Antibody edits against an Aquimarina META domain-containing protein

The target was a META domain-containing protein from Aquimarina, possibly a single domain of it: MGGIRIITIIFATVFMSCHIHAQIDAKLIGKWSLIKIEDSLDTISPPKTANYELIISDTTFSFSVGVNTCGYAAKTIKNTIIGAFAHCTEACCDDKVWKHFEKINYQGDFSLEDDGNTLIIVNQSGKVYLQKID

The starting antibody Fv, numbered sequentially along each chain, was: VH: QVQLVQSGAEVKKPGSSVKVSCKASGGSFRDVIISWVRQAPGQGLEWMGSILVRYDLPNYAQKFQGRVTITADESTSTAYMELSSLRSEDTAVYYCARGNENYFDHWGQGTLVTVSS VL: DIQMTQSPSSVSASVGDRVTITCRASQGVYKGVNWYQQKPGKAPKLLIYATKNLESGVPSRFSGSGSGTDFTLTISSLQPEDFATYYCQQGGMAGTFGQGTKVEIK

Structure prediction before any mutation:
């Protein structure tokens, strides 16, 4: 009488997780304060009387540039912030609040330091330093 | 020589989804923005969303957020718009358009989507 | 969101007439407005971008002007091929369209 050889294959139970690829790296989400912008020649900081906040959501960046607020859709690819579809309010006179307002740029290669409390973005303006607010 | 050729007309039931294609030719596909604009019968133009093809970065009108998905396939130079949870008021001609962040300089021929029971 | 309101909703005009269409934004627009022409059964066609710039191949009888919240499309001498519906659009983000203005033969 021939026997049937039964091979028991133990399959590890794999939870079917929904692989939602976050558009923006979760470590960036929150509120940040612009501290300084450094290039090879200069360090510039916003005036003490102005408060330049960057708000990062799961899909957007939103930030002040003096009297105006700007926003764009954003995505992180590895350690790079990519933005598009930029829009701003169009009130006069951002240069009167801070003469270097055009140097504000939150796109480029990023790194986190100080246990995720310091965000550094490297771009055409140089190194943009931000501090986590919350 | 820039051309946008869309997929054919569709008839759908309420609660289903539709996916419209837009094949581009005659220019760089990677460096453009593809947008989707619909027009209900006898109505005006309604922007639904756009995609920056190079980075697969979409931007959706608030009205359609959660129902619309816009994608692009560089290997076939084809963009797609998928609209879910269809209802009768989604009956429209759906246009794809090529352009930049400011305006649309080329338009597809349109795709009629009819939602009826 | 910015709302774009066109006026008039329609205009009845004769060949040779000067036609003016206005577009009002609920607040200042980022990069001005764009203007599109649409004929029945056809896709829209870009006429003017960034308020006043004619798209290549658009006849010089079309012009755009305006600033802030108030914008105008003008056809200086209406031609038979100009009977169509015209849409303004908020520039930038491929934003909101006006409701359209139909230019009809009188």
């Amino acid at each position: 009488m021939g026997g049937i050889r039964i091979i028991t294959i133990i399959f590890a139970t794999v939870f079917m997780s929904c692989h939602i690829h976050a558009q923006i790296d979760a470590k960036l989400i929150g509120k940040w304060s612009l501290i300084k912008i450094e290039d090879s020649l200069d360090t510039i900081s916003p005036p003490k009387t102005a408060n330049y906040e960057l708000i990062i959501s799961d899909t957007t960046f939103s930030f002040s540039v003096g009297v105006n607020t700007c926003g764009y859709a954003a995505k992180t690819i590895k350690n790079t912030i990519i933005g598009a579809f930029a829009h701003c309010t169009e009130a006069c006179c951002d240069d009167k609040v801070w003469k270097h307002f055009e140097k504000i740029n939150y796109q480029g290669d990023f790194s986190l330091e100080d246990d995720g409390n310091t965000l550094i973005i490297v771009n055409q303006s140089g190194k943009v330093y931000l501090q986590k607010i919350d | 020589q820039v051309q946008l050729v869309q997929s054919g007309a569709e008839v759908k039931k309420p609660g289903s989804s539709v996916k419209v294609s837009c094949k581009a030719s005659g220019g760089s596909f990677r460096d453009v923005i593809i947008s989707w604009v619909r027009q209900a019968p006898g109505q005006g133009l309604e922007w639904m969303g756009s995609i920056l093809v190079r980075y697969d970065l979409p931007n959706y009108a608030q009205k359609f957020q959660g129902r619309v998905t816009i994608t692009a396939d560089e290997s076939t130079s084809t963009a797609y718009m998928e609209l879910s949870s269809l209802r009768s008021e989604d009956t429209a001609v759906y246009y794809c358009a090529r352009g930049n962040e400011n305006y649309f300089d080329h338009w597809g021929q349109g795709t009629l989507v009819t939602v009826s029971s | 969101d910015i709302q774009m309101t066109q006026s008039p909703s329609s205009v009845s005009a004769s060949v040779g007439d000067r036609v003016t269409i206005t577009c009002r934004a609920s607040q200042g627009v980022y990069k001005g407005v764009n203007w599109y022409q649409q004929k029945p059964g056809k896709a829209p066609k870009l006429l003017i971008y960034a308020t006043k710039n004619l798209e290549s191949g658009v006849p010089s009888r079309f012009s755009g002007s305006g600033s802030g919240t108030d914008f105008t499309l003008t056809i200086s001498s209406l031609q038979p091929e100009d009977f169509a519906t015209y849409y303004c659009q908020q520039g930038g983000m491929a934003g909101t369209f006006g409701q359209g203005t139909k230019v009809e033969i009188k």

All structures and binding effects described here were predicted by computation, and none was measured.

The first variant carried heavy-chain F104M, at a CDR-H3 phenylalanine with no consistent target contact. Predicted binding was far weaker than for the starting design, which remained the running best. The variant could not be placed confidently on the target. Contacts did not explain the loss, though the ring may have supported the loop.

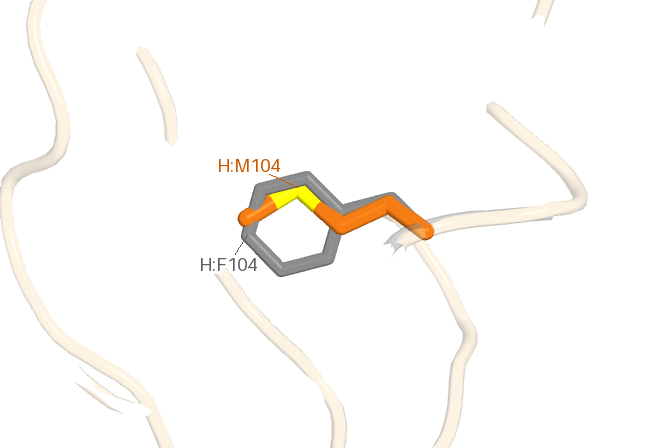
Heavy-chain F104M is overlaid on the earlier pose, old side chain gray and new orange, with no target residue (blue in other close-ups) near enough to draw. The close-ups each come from a single predicted structure, whose polar contacts are dashed; some don't hold up in repeat predictions, and the text doesn't count them.

Next, heavy-chain L57T+E101R came with light-chain Y30N. Heavy-chain Leu57 had rested against target Ala73, Ala74, Gly83 and Ala84, and heavy-chain Glu101 had grazed target Phe85 and Ala86. Light-chain Tyr30 had lain along target Ala86, His87 and Cys88, with a backbone hydrogen bond to Glu90. The modelled interaction got much weaker, leaving no dependable pose. Lost nonpolar packing may have contributed, but no edit could be singled out.

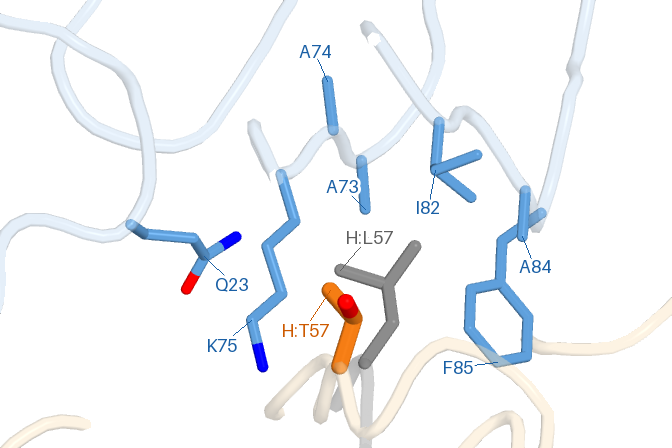
Heavy-chain L57T is overlaid near target Ala73, Ala74 and Ala84.

Heavy-chain N59D changed an asparagine that sat against target Ala73 and Phe85. Predicted affinity was far lower, and the new contacts were uncertain. Because aspartate has nearly the same shape, the likely cost was a negative charge beside nonpolar side chains.

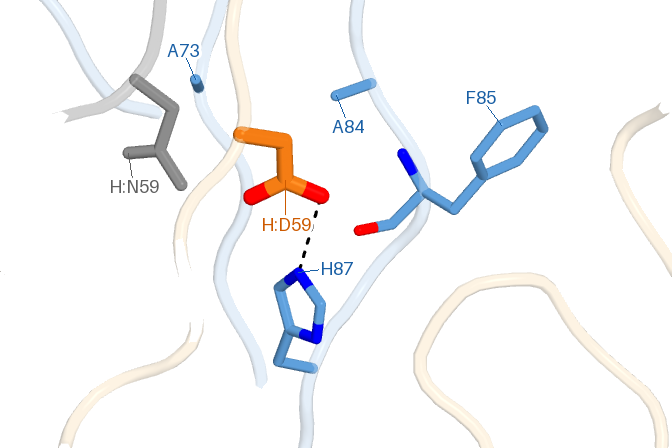
Heavy-chain N59D appears with target Ala73, Ala84, Phe85 and His87.

Heavy-chain S50E+E101K was paired with light-chain V29I. Heavy-chain Ser50 had contacted target Phe85, while heavy-chain Glu101 had skimmed target Phe85 and Ala86, and light-chain Val29 target Glu90. By the model, this variant was much less likely to bind. No clear pose emerged, and a larger, charged residue beside target Phe85 was one possible cause.

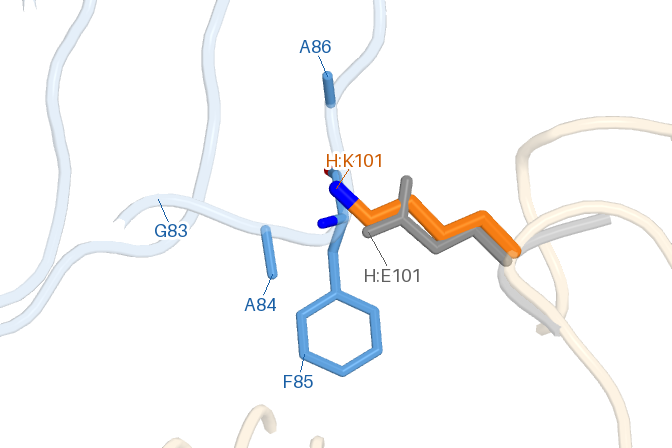
Heavy-chain E101K is overlaid beside target Phe85 and Ala86.

Heavy-chain L52K replaced another neighbour of target Phe85. The result was expected to be a far weaker binder and had no reliable placement. Lysine probably made a poor substitute for leucine's hydrophobic surface against the ring.

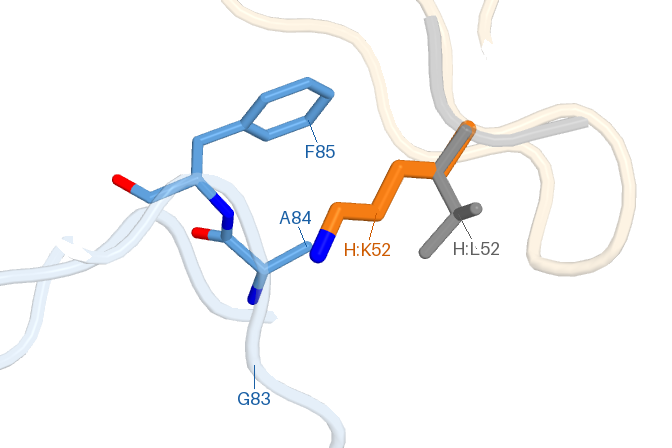
Heavy-chain L52K is overlaid near target Gly83, Ala84 and Phe85.

Heavy-chain L57Y altered only the leucine covering target Ala73, Ala74, Gly83 and Ala84. Predicted binding was much weaker. Although the new contacts were unresolved, this patch of small residues may have fitted leucine too closely to accept a rigid ring.

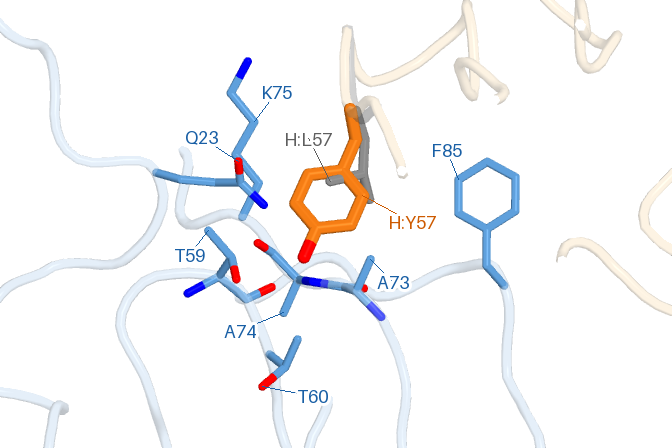
Heavy-chain L57Y is overlaid among target Ala73, Ala74, Lys75 and Phe85.

Heavy-chain L57V+P58V+E101W changed that leucine again, along with a proline that brushed target Gln23, Ala73 and Phe85 and the glutamate near target Phe85 and Ala86. Predicted affinity was far lower, with no trustworthy pose. Valine may have been too short to cover the patch, although the other edits could also have been responsible.

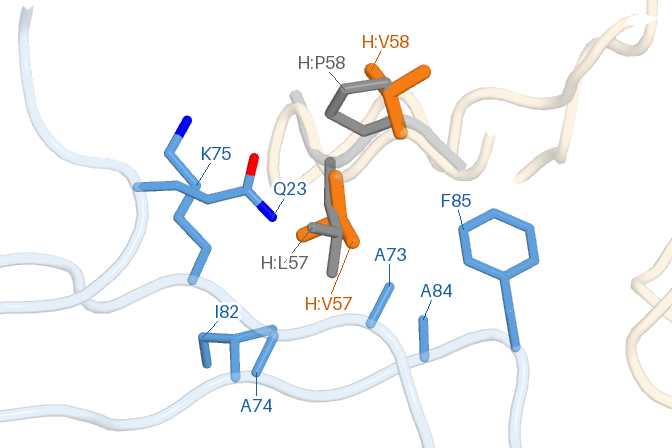
Heavy-chain L57V+P58V is overlaid near target Gln23, Ala73 and Phe85.

Heavy-chain Y55F+L57T came with light-chain Y30R. Heavy-chain Tyr55 had leaned on target Ile77 and Ile82 and made a backbone hydrogen bond to Lys75. The leucine had covered the target's alanine patch, and the light-chain tyrosine its Ala86 to Glu90 loop. The modelled interaction became far weaker. The pose was unreliable, and the loss fitted a preference for heavy-chain Leu57 without isolating it.

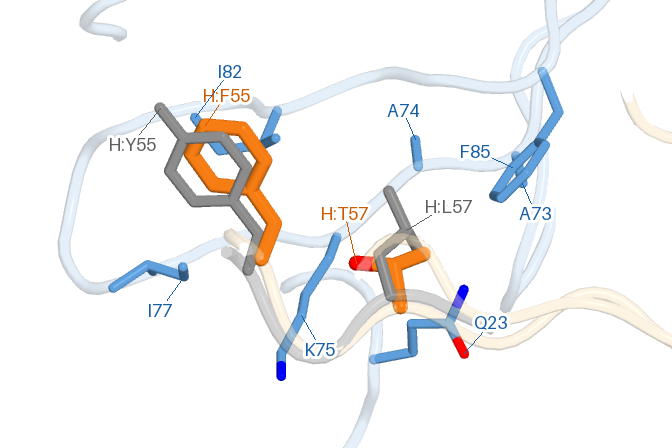
Heavy-chain Y55F+L57T is overlaid beside target Lys75, Ile77 and Ile82.

Heavy-chain Y55L+N59Y and light-chain Y30W replaced residues that met, respectively, the target's isoleucine pair, its Ala73 and Phe85, and its Ala86 to Glu90 loop. A much weaker binder was expected. No firm contacts could be assigned, but tyrosine may have crowded the space asparagine had occupied.

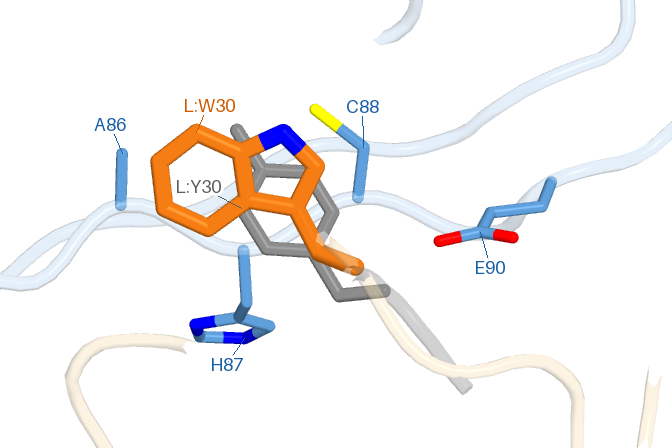
Light-chain Y30W is overlaid along target Ala86, His87, Cys88 and Glu90.

Heavy-chain S50V+D56E was combined with light-chain Y30L. The serine had touched target Phe85, the aspartate had made a backbone hydrogen bond to target Lys75, and the tyrosine had lined the target loop. This variant was far less likely to bind, by the model. Without a credible pose, the cause remained open.

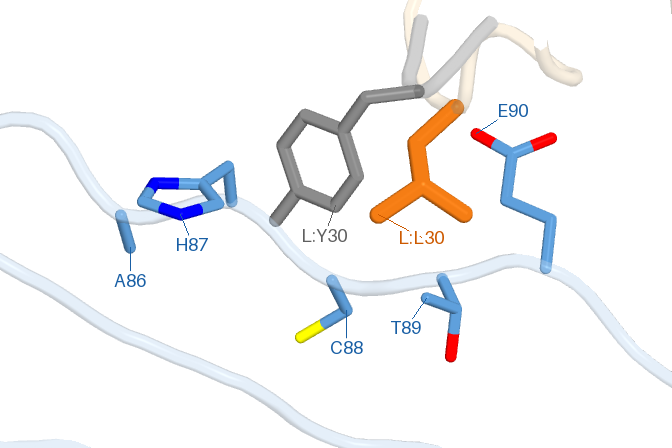
Light-chain Y30L is overlaid along target Ala86 through Glu90.

Heavy-chain Y55E alone replaced the ring lying on target Ile77 and Ile82. Predicted binding was far weaker, so the starting design was still the running best. Placement was uncertain, but a carboxylate would be expected to suit those hydrocarbon side chains poorly.

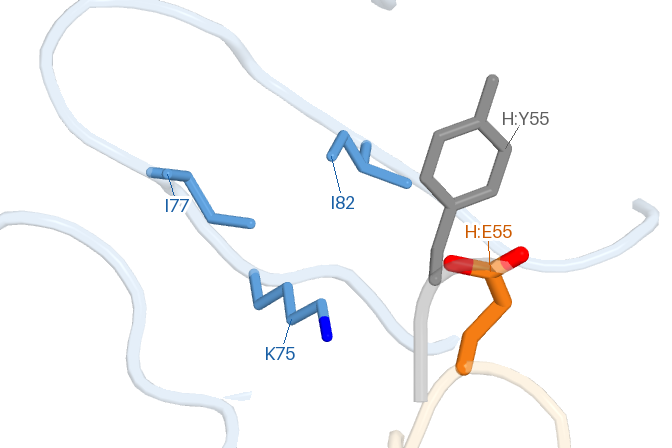
Heavy-chain Y55E appears with target Lys75, Ile77 and Ile82.

Heavy-chain P58L+N102Y came with light-chain V29L. The proline had lightly touched target Gln23, Ala73 and Phe85, the asparagine had no persistent contact, and the valine had grazed target Glu90. Predicted affinity was higher, and all three edits entered the running best. Heavy-chain Leu58 made a backbone hydrogen bond to target Gln23, while the other edited residues gained no contacts. Heavy-chain Leu57 now also packed against target Phe85, and light-chain Tyr30 against target Glu90. Removing proline may have let CDR-H2 settle closer, though that edit was never tested alone.

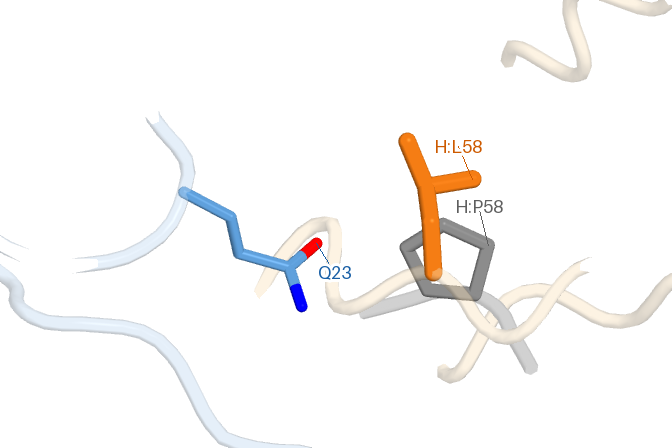
Heavy-chain P58L appears beside target Gln23.

On that background, heavy-chain I33V joined light-chain Y30K+K31Y. The isoleucine had contacted target Phe85. Light-chain Tyr30 had packed against target Glu90 with a backbone hydrogen bond, and light-chain Lys31 had only just reached the same residue. The modelled interaction got stronger, making this the running best. Heavy-chain Val33 kept the Phe85 contact, light-chain Lys30 lay against target Cys88 with a hydrogen bond between their backbones, and light-chain Tyr31 covered target Ala86 and His87. Moving the aromatic ring along by one position plausibly suited this loop, but the edits' shares were unknown.

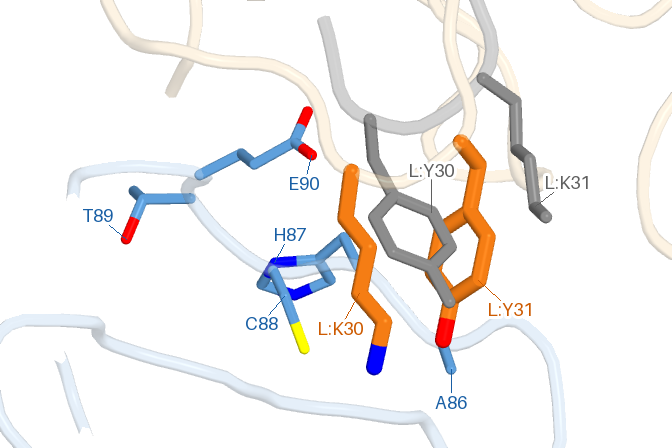
Light-chain Y30K+K31Y appears along target Ala86 through Glu90.

Light-chain L29V restored the original residue where leucine had skimmed target Cys88 and Glu90. Predicted binding was about the same, and the running best kept leucine. Valine made the same faint contacts, suggesting that the choice mattered little here.

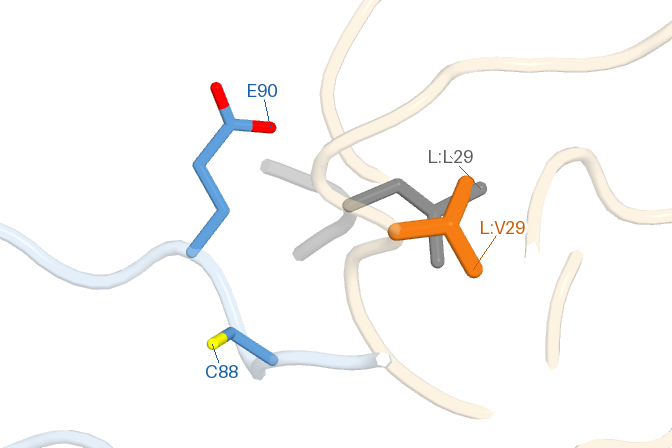
Light-chain L29V appears near target Cys88 and Glu90.

Light-chain K30R replaced the lysine that lay against target Cys88 and bonded to its backbone. Predicted affinity was essentially unchanged, so lysine stayed. Arginine kept the packing and formed a salt bridge with target Glu90, but lost the backbone bond, perhaps an even exchange.

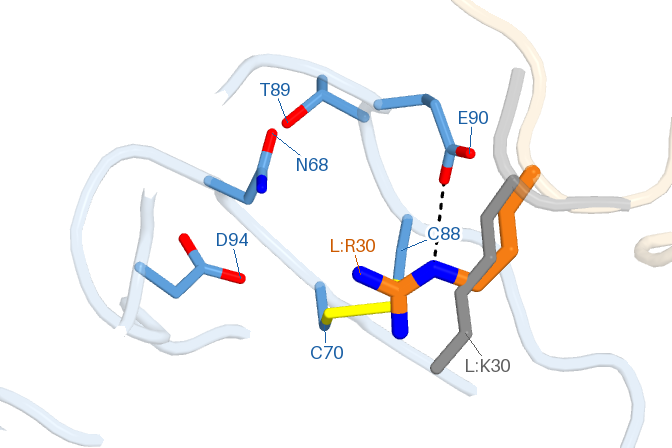
Light-chain K30R appears with target Cys88, Thr89 and Glu90.

Light-chain G91P changed a CDR-L3 glycine with no lasting target contact. The variant was expected to be a stronger binder and became the running best. Proline made no steady contact either, but light-chain Met93 gained packing against target Thr60 and Tyr72 and a backbone-to-backbone hydrogen bond with target Phe85. Proline restricts backbone motion, so it probably held the loop in a shape that presented the methionine better.

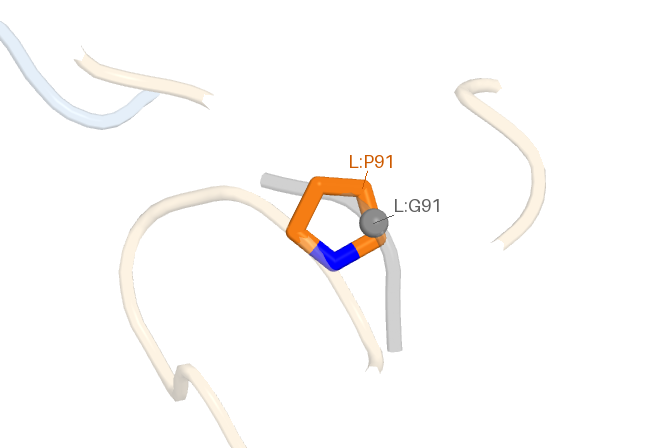
Light-chain G91P is shown with no target residue close enough to draw.

The overall best design carried heavy-chain I33V+P58L+N102Y and light-chain V29L+Y30K+K31Y+G91P. Its interface was modelled confidently, and its predicted binding was far stronger than at the start. Its sequence was: VH: QVQLVQSGAEVKKPGSSVKVSCKASGGSFRDVVISWVRQAPGQGLEWMGSILVRYDLLNYAQKFQGRVTITADESTSTAYMELSSLRSEDTAVYYCARGNEYYFDHWGQGTLVTVSS VL: DIQMTQSPSSVSASVGDRVTITCRASQGLKYGVNWYQQKPGKAPKLLIYATKNLESGVPSRFSGSGSGTDFTLTISSLQPEDFATYYCQQPGMAGTFGQGTKVEIK

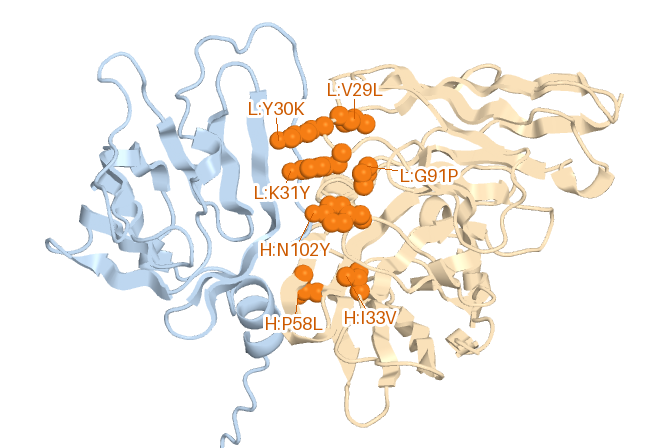
The final complex is shown with the target pale blue, the binder pale orange and the side chains changed from the start as orange spheres.

The predictions favored a largely uncharged enclosure for target Phe85, built from heavy-chain Val33, Ser50, Leu52, Leu57 and Asn59 and light-chain Met93. In the heavy chain, they also favored leucine at 57 over the target's alanine patch and tyrosine at 55 against target Ile77 and Ile82. At the edges of the final model, heavy-chain Asp56 formed a salt bridge with target Lys75, and heavy-chain Glu101 bonded to the backbone of target Phe85, though neither was tested alone.

Along the target's Ala86 to Glu90 loop, the favored light-chain arrangement was tyrosine at 31 with lysine or arginine at 30. Predicted gains came with new backbone hydrogen bonds, seen with light-chain Pro91 and with the combinations containing heavy-chain Leu58 and light-chain Lys30. The predictions argued against the charges tried at heavy-chain 52, 55 and 59, against a bulky ring at heavy-chain 57 and, less certainly, a shorter residue there, and against treating heavy-chain Phe104 as expendable merely because it lacked a target contact.